Design review of a minibinder for a Micromonosporaceae CUE domain-containing protein

The starting design was an 88-residue minibinder that rested its second and third helices against a CUE domain-containing protein from Micromonosporaceae.

Target sequence, possibly one domain of the protein: MNRSVTDDAEAESQVPDAEDGALIEILSVLRQHFPEVDDATVVEHVNDIHKRYAAAPVRDFVPLLVEREARATLTRLTGETVPAPDQRAE

Starting binder sequence: EEEEEEAAAAALAKLPWSPKEVIKQLKALRDYILDLRRSIAAASDDDDDDLRAALRRTKRTIKKYARYFKRHMPGYADEIERILREIQ

The predicted pose of the binder on its target:
Amino acid sequence: MNRSVTDDAEAESQVPDAEDGALIEILSVLRQHFPEVDDATVVEHVNDIHKRYAAAPVRDFVPLLVEREARATLTRLTGETVPAPDQRAE
Amino acid sequence: EEEEEEAAAAALAKLPWSPKEVIKQLKALRDYILDLRRSIAAASDDDDDDLRAALRRTKRTIKKYARYFKRHMPGYADEIERILREIQ
């Protein structure tokens, strides 16, 4: 773990420790891949997606499925927010 | 002999999920692997390090559970083997 300290563990205490650690790692990966997206926005999308997996049966699969959906969401967001120099110019 | 079968049945009764839901999640992870492979091929540059890491993590996680699922859901063993073949 290259980043040594975060306050996130205490804020995420209702999530199992191992699952929470995996989500923190995924946040780090997504922030590096999508540096143009605000950190709070990345966290918000990951948390929203994660809530949808609250009842999923295989918990070790959950962070990976969250990562999949988050990548798709952030790719769409950055693709739509990319400055398209001619789209709006008319 | 009968004691062993009752212990196995009790362990299976402790499963928190139906086999059908487990297979659904497993197929979703297979689809993630297929998506990652396409993204890596399209990237073709040095920008695919995190994608390759995600691919490795996802494959390892599926393989970690494959034997347990085949043992406890033997009716799905063939389908699990197909998934393992697809993610190789």

Binder L26, L29, T61, Y65 and F69 gathered around target F61, part of a hydrophobic patch with target P57, V58, L64 and L65. Polar contacts reached target H33, D60, E67, R68 and R71 around its rim. All structures and outcomes here came from prediction rather than measurement, and real binding may differ.

Each design was made from the best sequence so far, called the parent sequence. Residues belong to the binder unless marked as the target's.

The first design was D35E+D46Q. D35 had formed a salt bridge with target R68, while D46 sat in a loop without lasting target contact. Against the starting design, predicted binding was superior. E35 kept the bridge and Q46 stayed off the target. The longer glutamate may have reached the arginine more comfortably, though neither substitution was tried alone. This became the parent sequence.

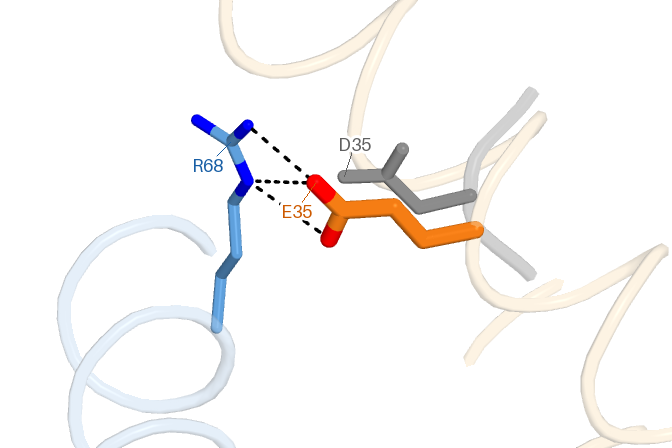
D35E beside target R68, with the old side chain gray, the new one orange and target residues blue. Here and below, any dashes link polar atoms that lie close in one sampled model; the text goes by what most predictions agree on, which may be fewer bonds.

Y32F+E35D+A54G+Y65H altered the bridging glutamate, an alanine grazing target E67 and R71, and two tyrosines. Y32 had hydrogen-bonded to target E67 and R71, and Y65 to target D60 while covering target V58 and F61. Upon these substitutions, the complex was predicted to form less readily. F32 kept its packing but had no hydroxyl for hydrogen bonding, D35 lost the bridge, and G54 left the interface. H65 still bonded to target D60 but missed target V58, and Q25 lost its hydrogen bond to that valine's backbone. These losses probably added up.

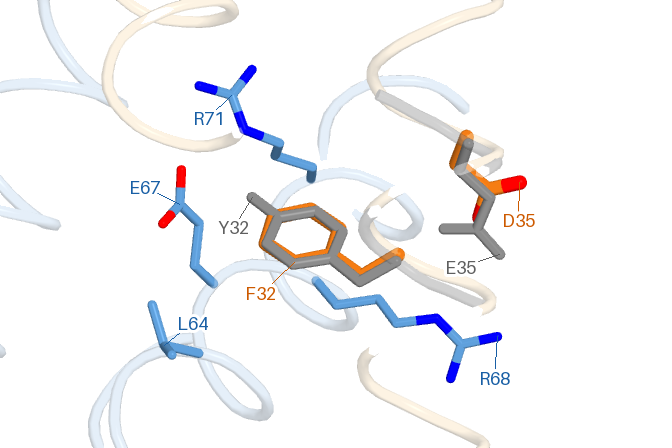
Y32F+E35D with target L64, E67, R68 and R71.

In L15F+L26D+E35K+L51V, L15 had grazed target A56 and R59, L26 had touched target F61, E35 had paired with target R68, and L51 had lain against target H33 and R71. The combination was predicted to destabilize the complex severely, and no reliable binding position emerged. Plausible causes were an aspartate facing an aromatic ring and a lysine facing an arginine of like charge.

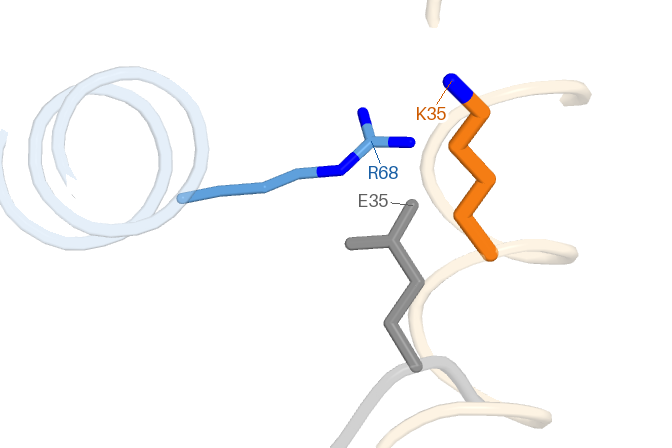
E35K near target R68, overlaid on the parent's pose.

R38A+D50N paired a position off the interface with D50, which had touched target V29, hydrogen-bonded to target H33 and formed a salt bridge with target R71. Set against the parent sequence, its predicted binding was about the same. N50 hydrogen-bonded to target R71 and the backbone of target V29, and both it and D47 touched target H33. A38 made no contact. The neutral amide apparently made up for the lost charge, but the parent sequence was retained.

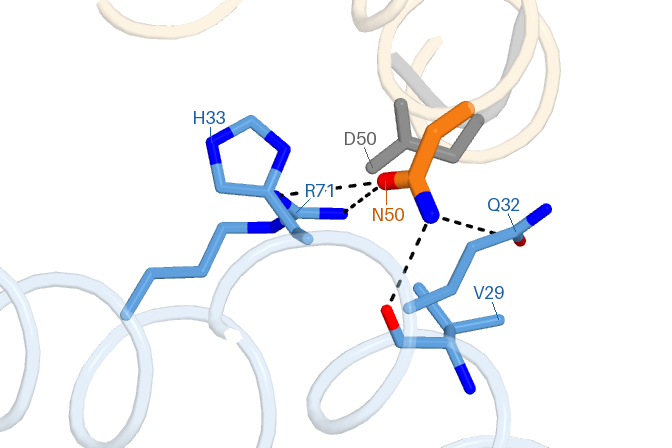
D50N with target V29, Q32, H33 and R71.

Next came L29M+Y32R+L51V+F69Y. L29 had sat on target F61, L64 and L65, and F69 on target V58 and F61, while Y32 and L51 both adjoined target R71. The complex was predicted to form far less readily, with no dependable placement of the binder. R32 may have been repelled by target R68 and R71, and Y69 may have brought a hydroxyl into a nonpolar site.

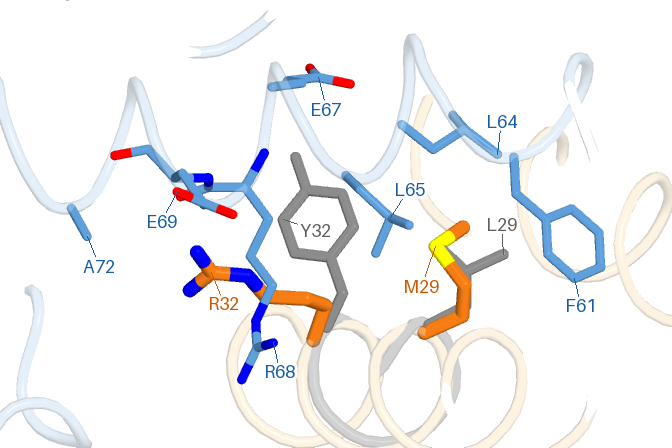
Y32R+L29M overlaid on the parent's pose, near target F61, L64, L65, E67 and R68.

Q25K+E35D+Q46D+T61I reversed the first design's substitutions and added two. Q25 had lain across target P57, V58, F61 and L65, bonding to the valine's backbone, and T61 had touched target D60, F61 and L64. The expected effect was strong destabilization. The binder shifted, K25 kept only target F61 and L65, and E21 and V22 lost their contacts with the target's P57–V58 loop. D35 again lost the bridge, whereas I61 kept threonine's partners. The glutamine's amide had probably helped hold the binder against that loop.

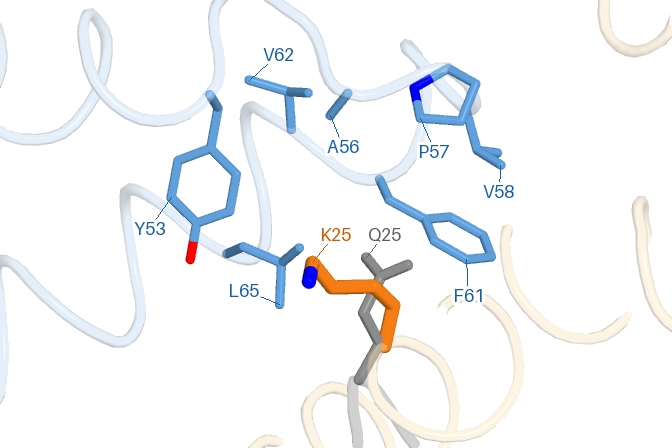
Q25K with target A56, P57, V58, F61 and L65.

E1S+L29M+A42R+T61L changed two residues away from the target, E1 and A42, and two at the center, L29 and T61, which had both touched target F61 and L64. Its modelled binding was superior to that of the parent sequence. M29 and L61 kept their predecessors' partners, and S1 and R42 made no contact. Q25 gained target A56, A28 gained target L65 and Y32 gained target L64, while T58 drew back from that leucine. Flexible methionine and a more hydrophobic residue at 61 may have seated the helices better, though their shares could not be separated. L29M thus seemed an unlikely cause of its earlier combination's poor showing. All four substitutions were carried forward as the new parent sequence.

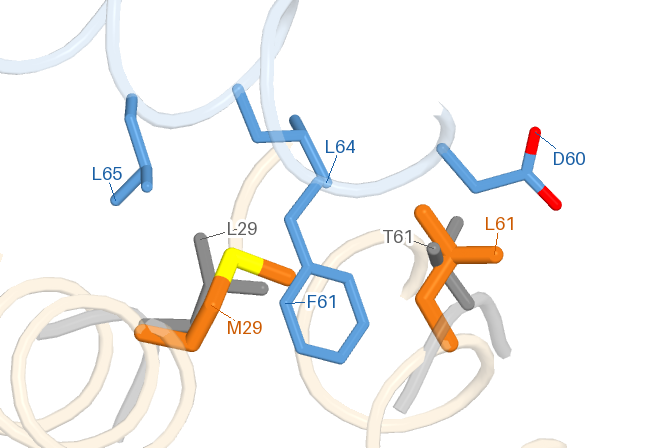
L29M+T61L with target D60, F61, L64 and L65.

In V22E+Y32Q+E35R+F69Y, V22 had touched target P57 and V58, and F69 target V58 and F61. Y32 had spanned target L64 to R71, with E35 bridging to target R68. The complex was expected to form much less readily, and the binder could not be placed with confidence. The design probably suffered from added polarity over the hydrophobic patch, the missing ring at 32 and a positive charge facing target R68.

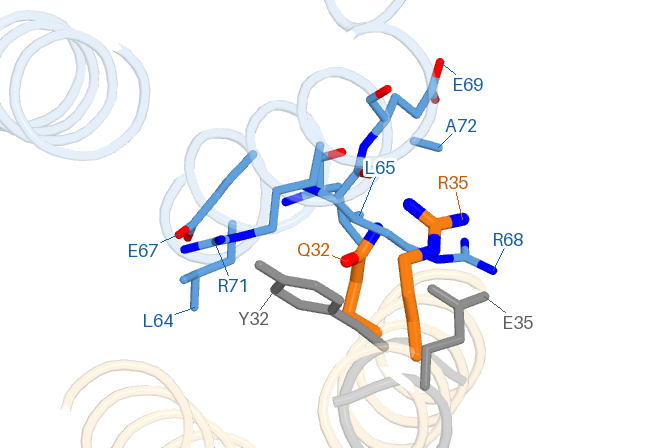
Y32Q+E35R overlaid on the parent's pose, near target L64, E67, R68 and R71.

D47Q+T58S involved a loop aspartate clear of the target and a threonine just brushing target L64. The pair was predicted to destabilize the complex. Q47 grazed target H33 and S58 still brushed the leucine. Elsewhere, V22 lost target V58, and Y32 lost its packing against target E67 and its hydrogen bond to target R71. The substituted residues' own contacts did not explain this loosening.

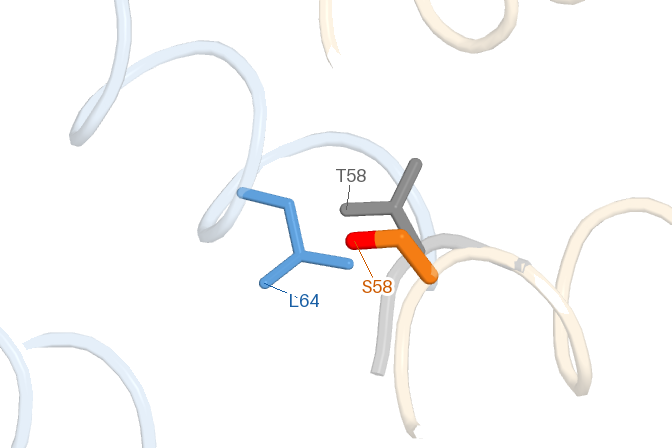
T58S beside target L64.

Q25W+Y65S replaced two residues that had each combined packing with a hydrogen bond, Q25 to the backbone of target V58 and Y65 to target D60. Compared with the parent sequence, predicted binding was far inferior, and no credible complex appeared. Tryptophan may have been too bulky for the glutamine's place, and serine too small to cover target V58 and F61.

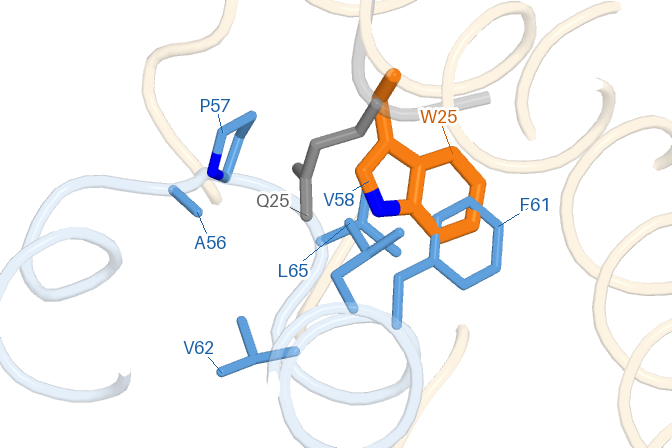
Q25W overlaid on the parent's pose, near target A56, P57, V58, F61 and L65.

In R42Y+R57K, R42 had been clear of the target, while R57 had leaned on target L64 and formed a salt bridge with target E67. The modelled complex formed about as readily as before. K57 kept the leucine contact without the bridge, Y42 reached target P83, and F69 lost target F61. Either the bridge mattered little or the new contact offset the losses. The parent sequence stayed.

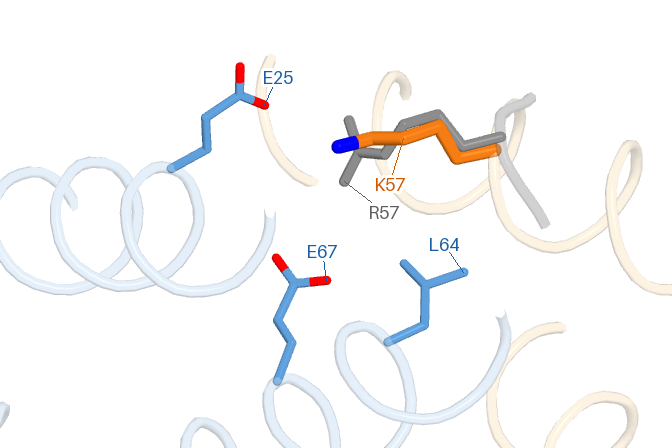
R57K with target E25, L64 and E67.

Q25R+A28S+D50T+F69W changed the glutamine at the target's loop, the alanine against target L65, the aspartate between target H33 and R71, and the phenylalanine on target V58 and F61. The computed outcome was severe destabilization, leaving the binder's position unresolved. Like lysine and tryptophan, arginine may have been unable to reproduce the glutamine's fit, although the larger W69 or altered bonding at T50 could also have been responsible.

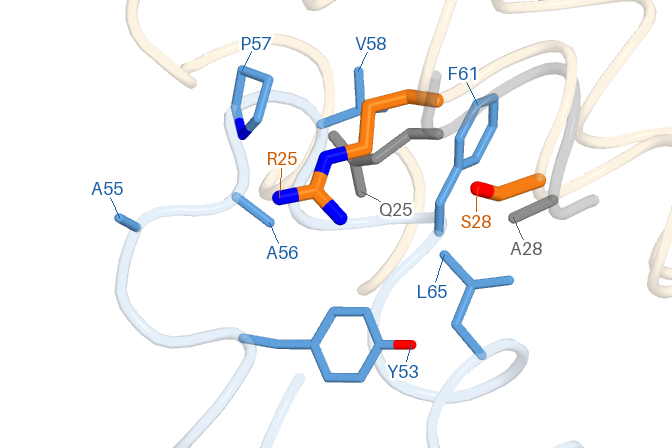
Q25R+A28S overlaid on the parent's pose, near target A56, P57, V58, F61 and L65.

In A28W+M29Y+D31Q+D50Q, A28 and M29 had both touched target L65, and M29 also target F61 and L64. D31 had skimmed target R68, and D50 had paired with target R71. Predicted binding was much inferior to the parent's, with no trustworthy arrangement of the two proteins. Two large adjacent rings probably overcrowded the center of the interface.

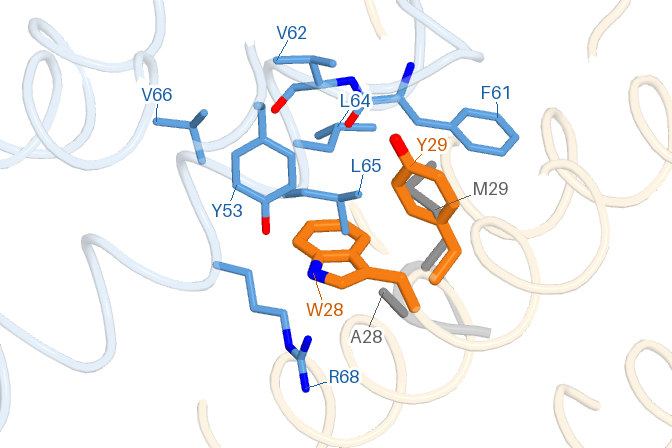
M29Y+A28W overlaid on the parent's pose, near target F61, L64, L65 and R68.

A28G+D47Q removed the methyl group that had met target L65 and again changed the free loop aspartate. The complex was predicted to form about as readily. G28 only skimmed target L65 and R68, and Q47 stayed clear, so the methyl appeared dispensable. The result also pointed tentatively to T58S as the liability in the earlier D47Q design. The parent sequence was kept.

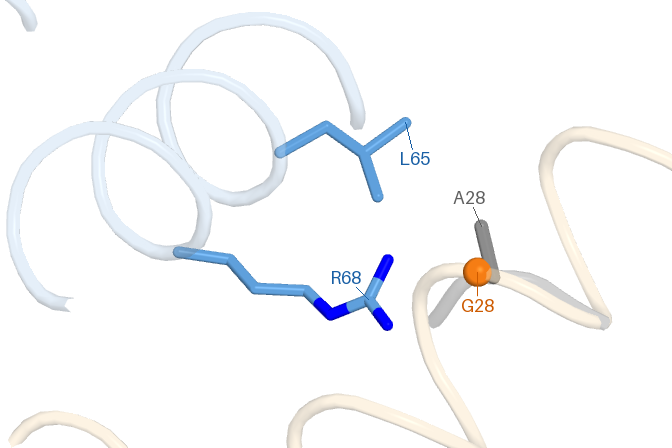
A28G with target L65 and R68.

In E21A+V22R+R57Y+Y65R, E21 and V22 had touched target P57, V22 and Y65 had met target V58, and R57 had paired with target E67. The substitutions were expected to destabilize the complex greatly, and no convincing binding mode was found. Two arginines facing nonpolar surface, one replacing the ring over target F61, were a likely cause.

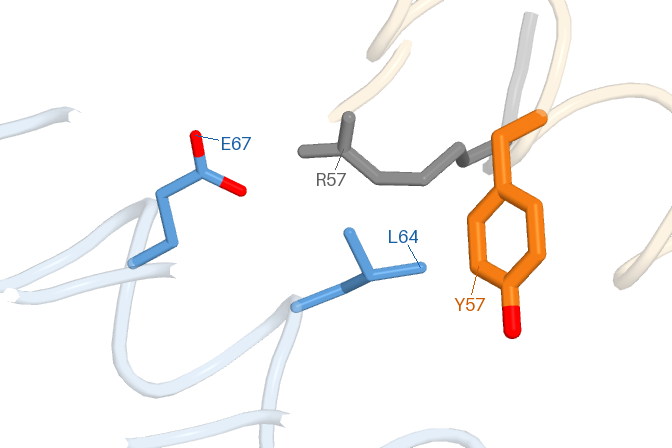
R57Y overlaid on the parent's pose, near target L64 and E67.

L26D+D31E replaced the leucine against target F61 and lengthened an acid that had only grazed target R68. Set against the parent sequence, its computed binding was far inferior, and the binder had no well-defined position. D31E was conservative and peripheral, so the likelier cause was a charge buried beside target F61, consistent with the other L26D design.

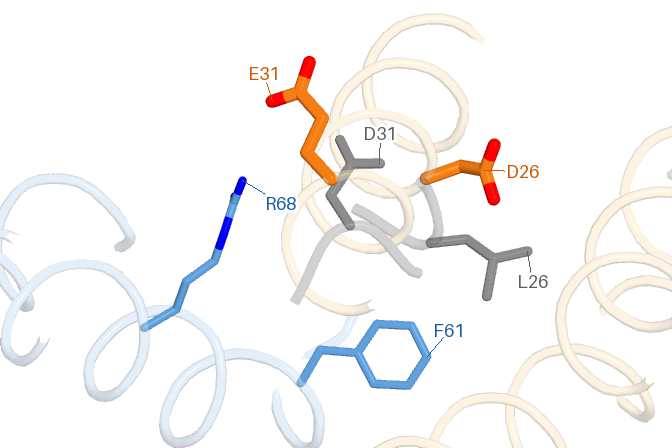
L26D+D31E overlaid on the parent's pose, near target F61 and R68.

The best design overall was E1S+L29M+D35E+A42R+D46Q+T61L, with a confidently modelled interface and better predicted binding than the starting design.

Final binder sequence: SEEEEEAAAAALAKLPWSPKEVIKQLKAMRDYILELRRSIARASDQDDDDLRAALRRTKRLIKKYARYFKRHMPGYADEIERILREIQ

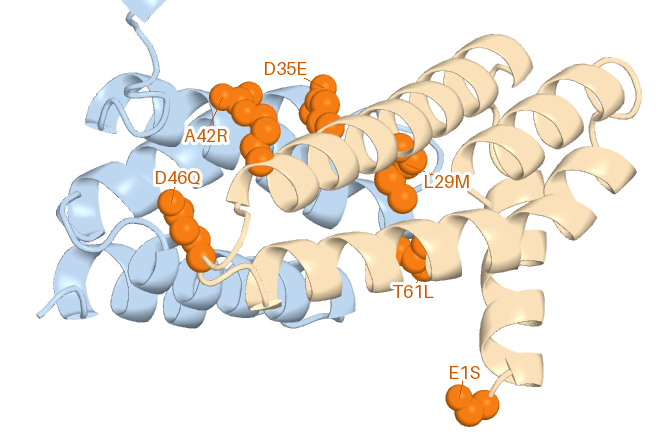
The final complex, with the target pale blue, the binder pale orange and side chains that differ from the start as orange spheres.

The predictions favored a hydrophobic center around target F61, L64 and L65, supplied by L26, M29, L61 and F69, with nonpolar V22 against target P57 and V58. They favored side chains that both packed and hydrogen-bonded: Q25 at the backbone of target V58, Y32 at target E67 and R71, and Y65 at target D60. At the rim, they preferred glutamate at 35 to reach target R68, while 50 accepted aspartate or asparagine, 57 arginine or lysine, and 28 alanine or glycine.

They disfavored designs with charge at 22 or 26, positive residues facing target R68, large rings at 28 and 29, or replacements for Q25, Y32, Y65 or F69. Because every design combined substitutions, each of these single-position preferences remained an inference.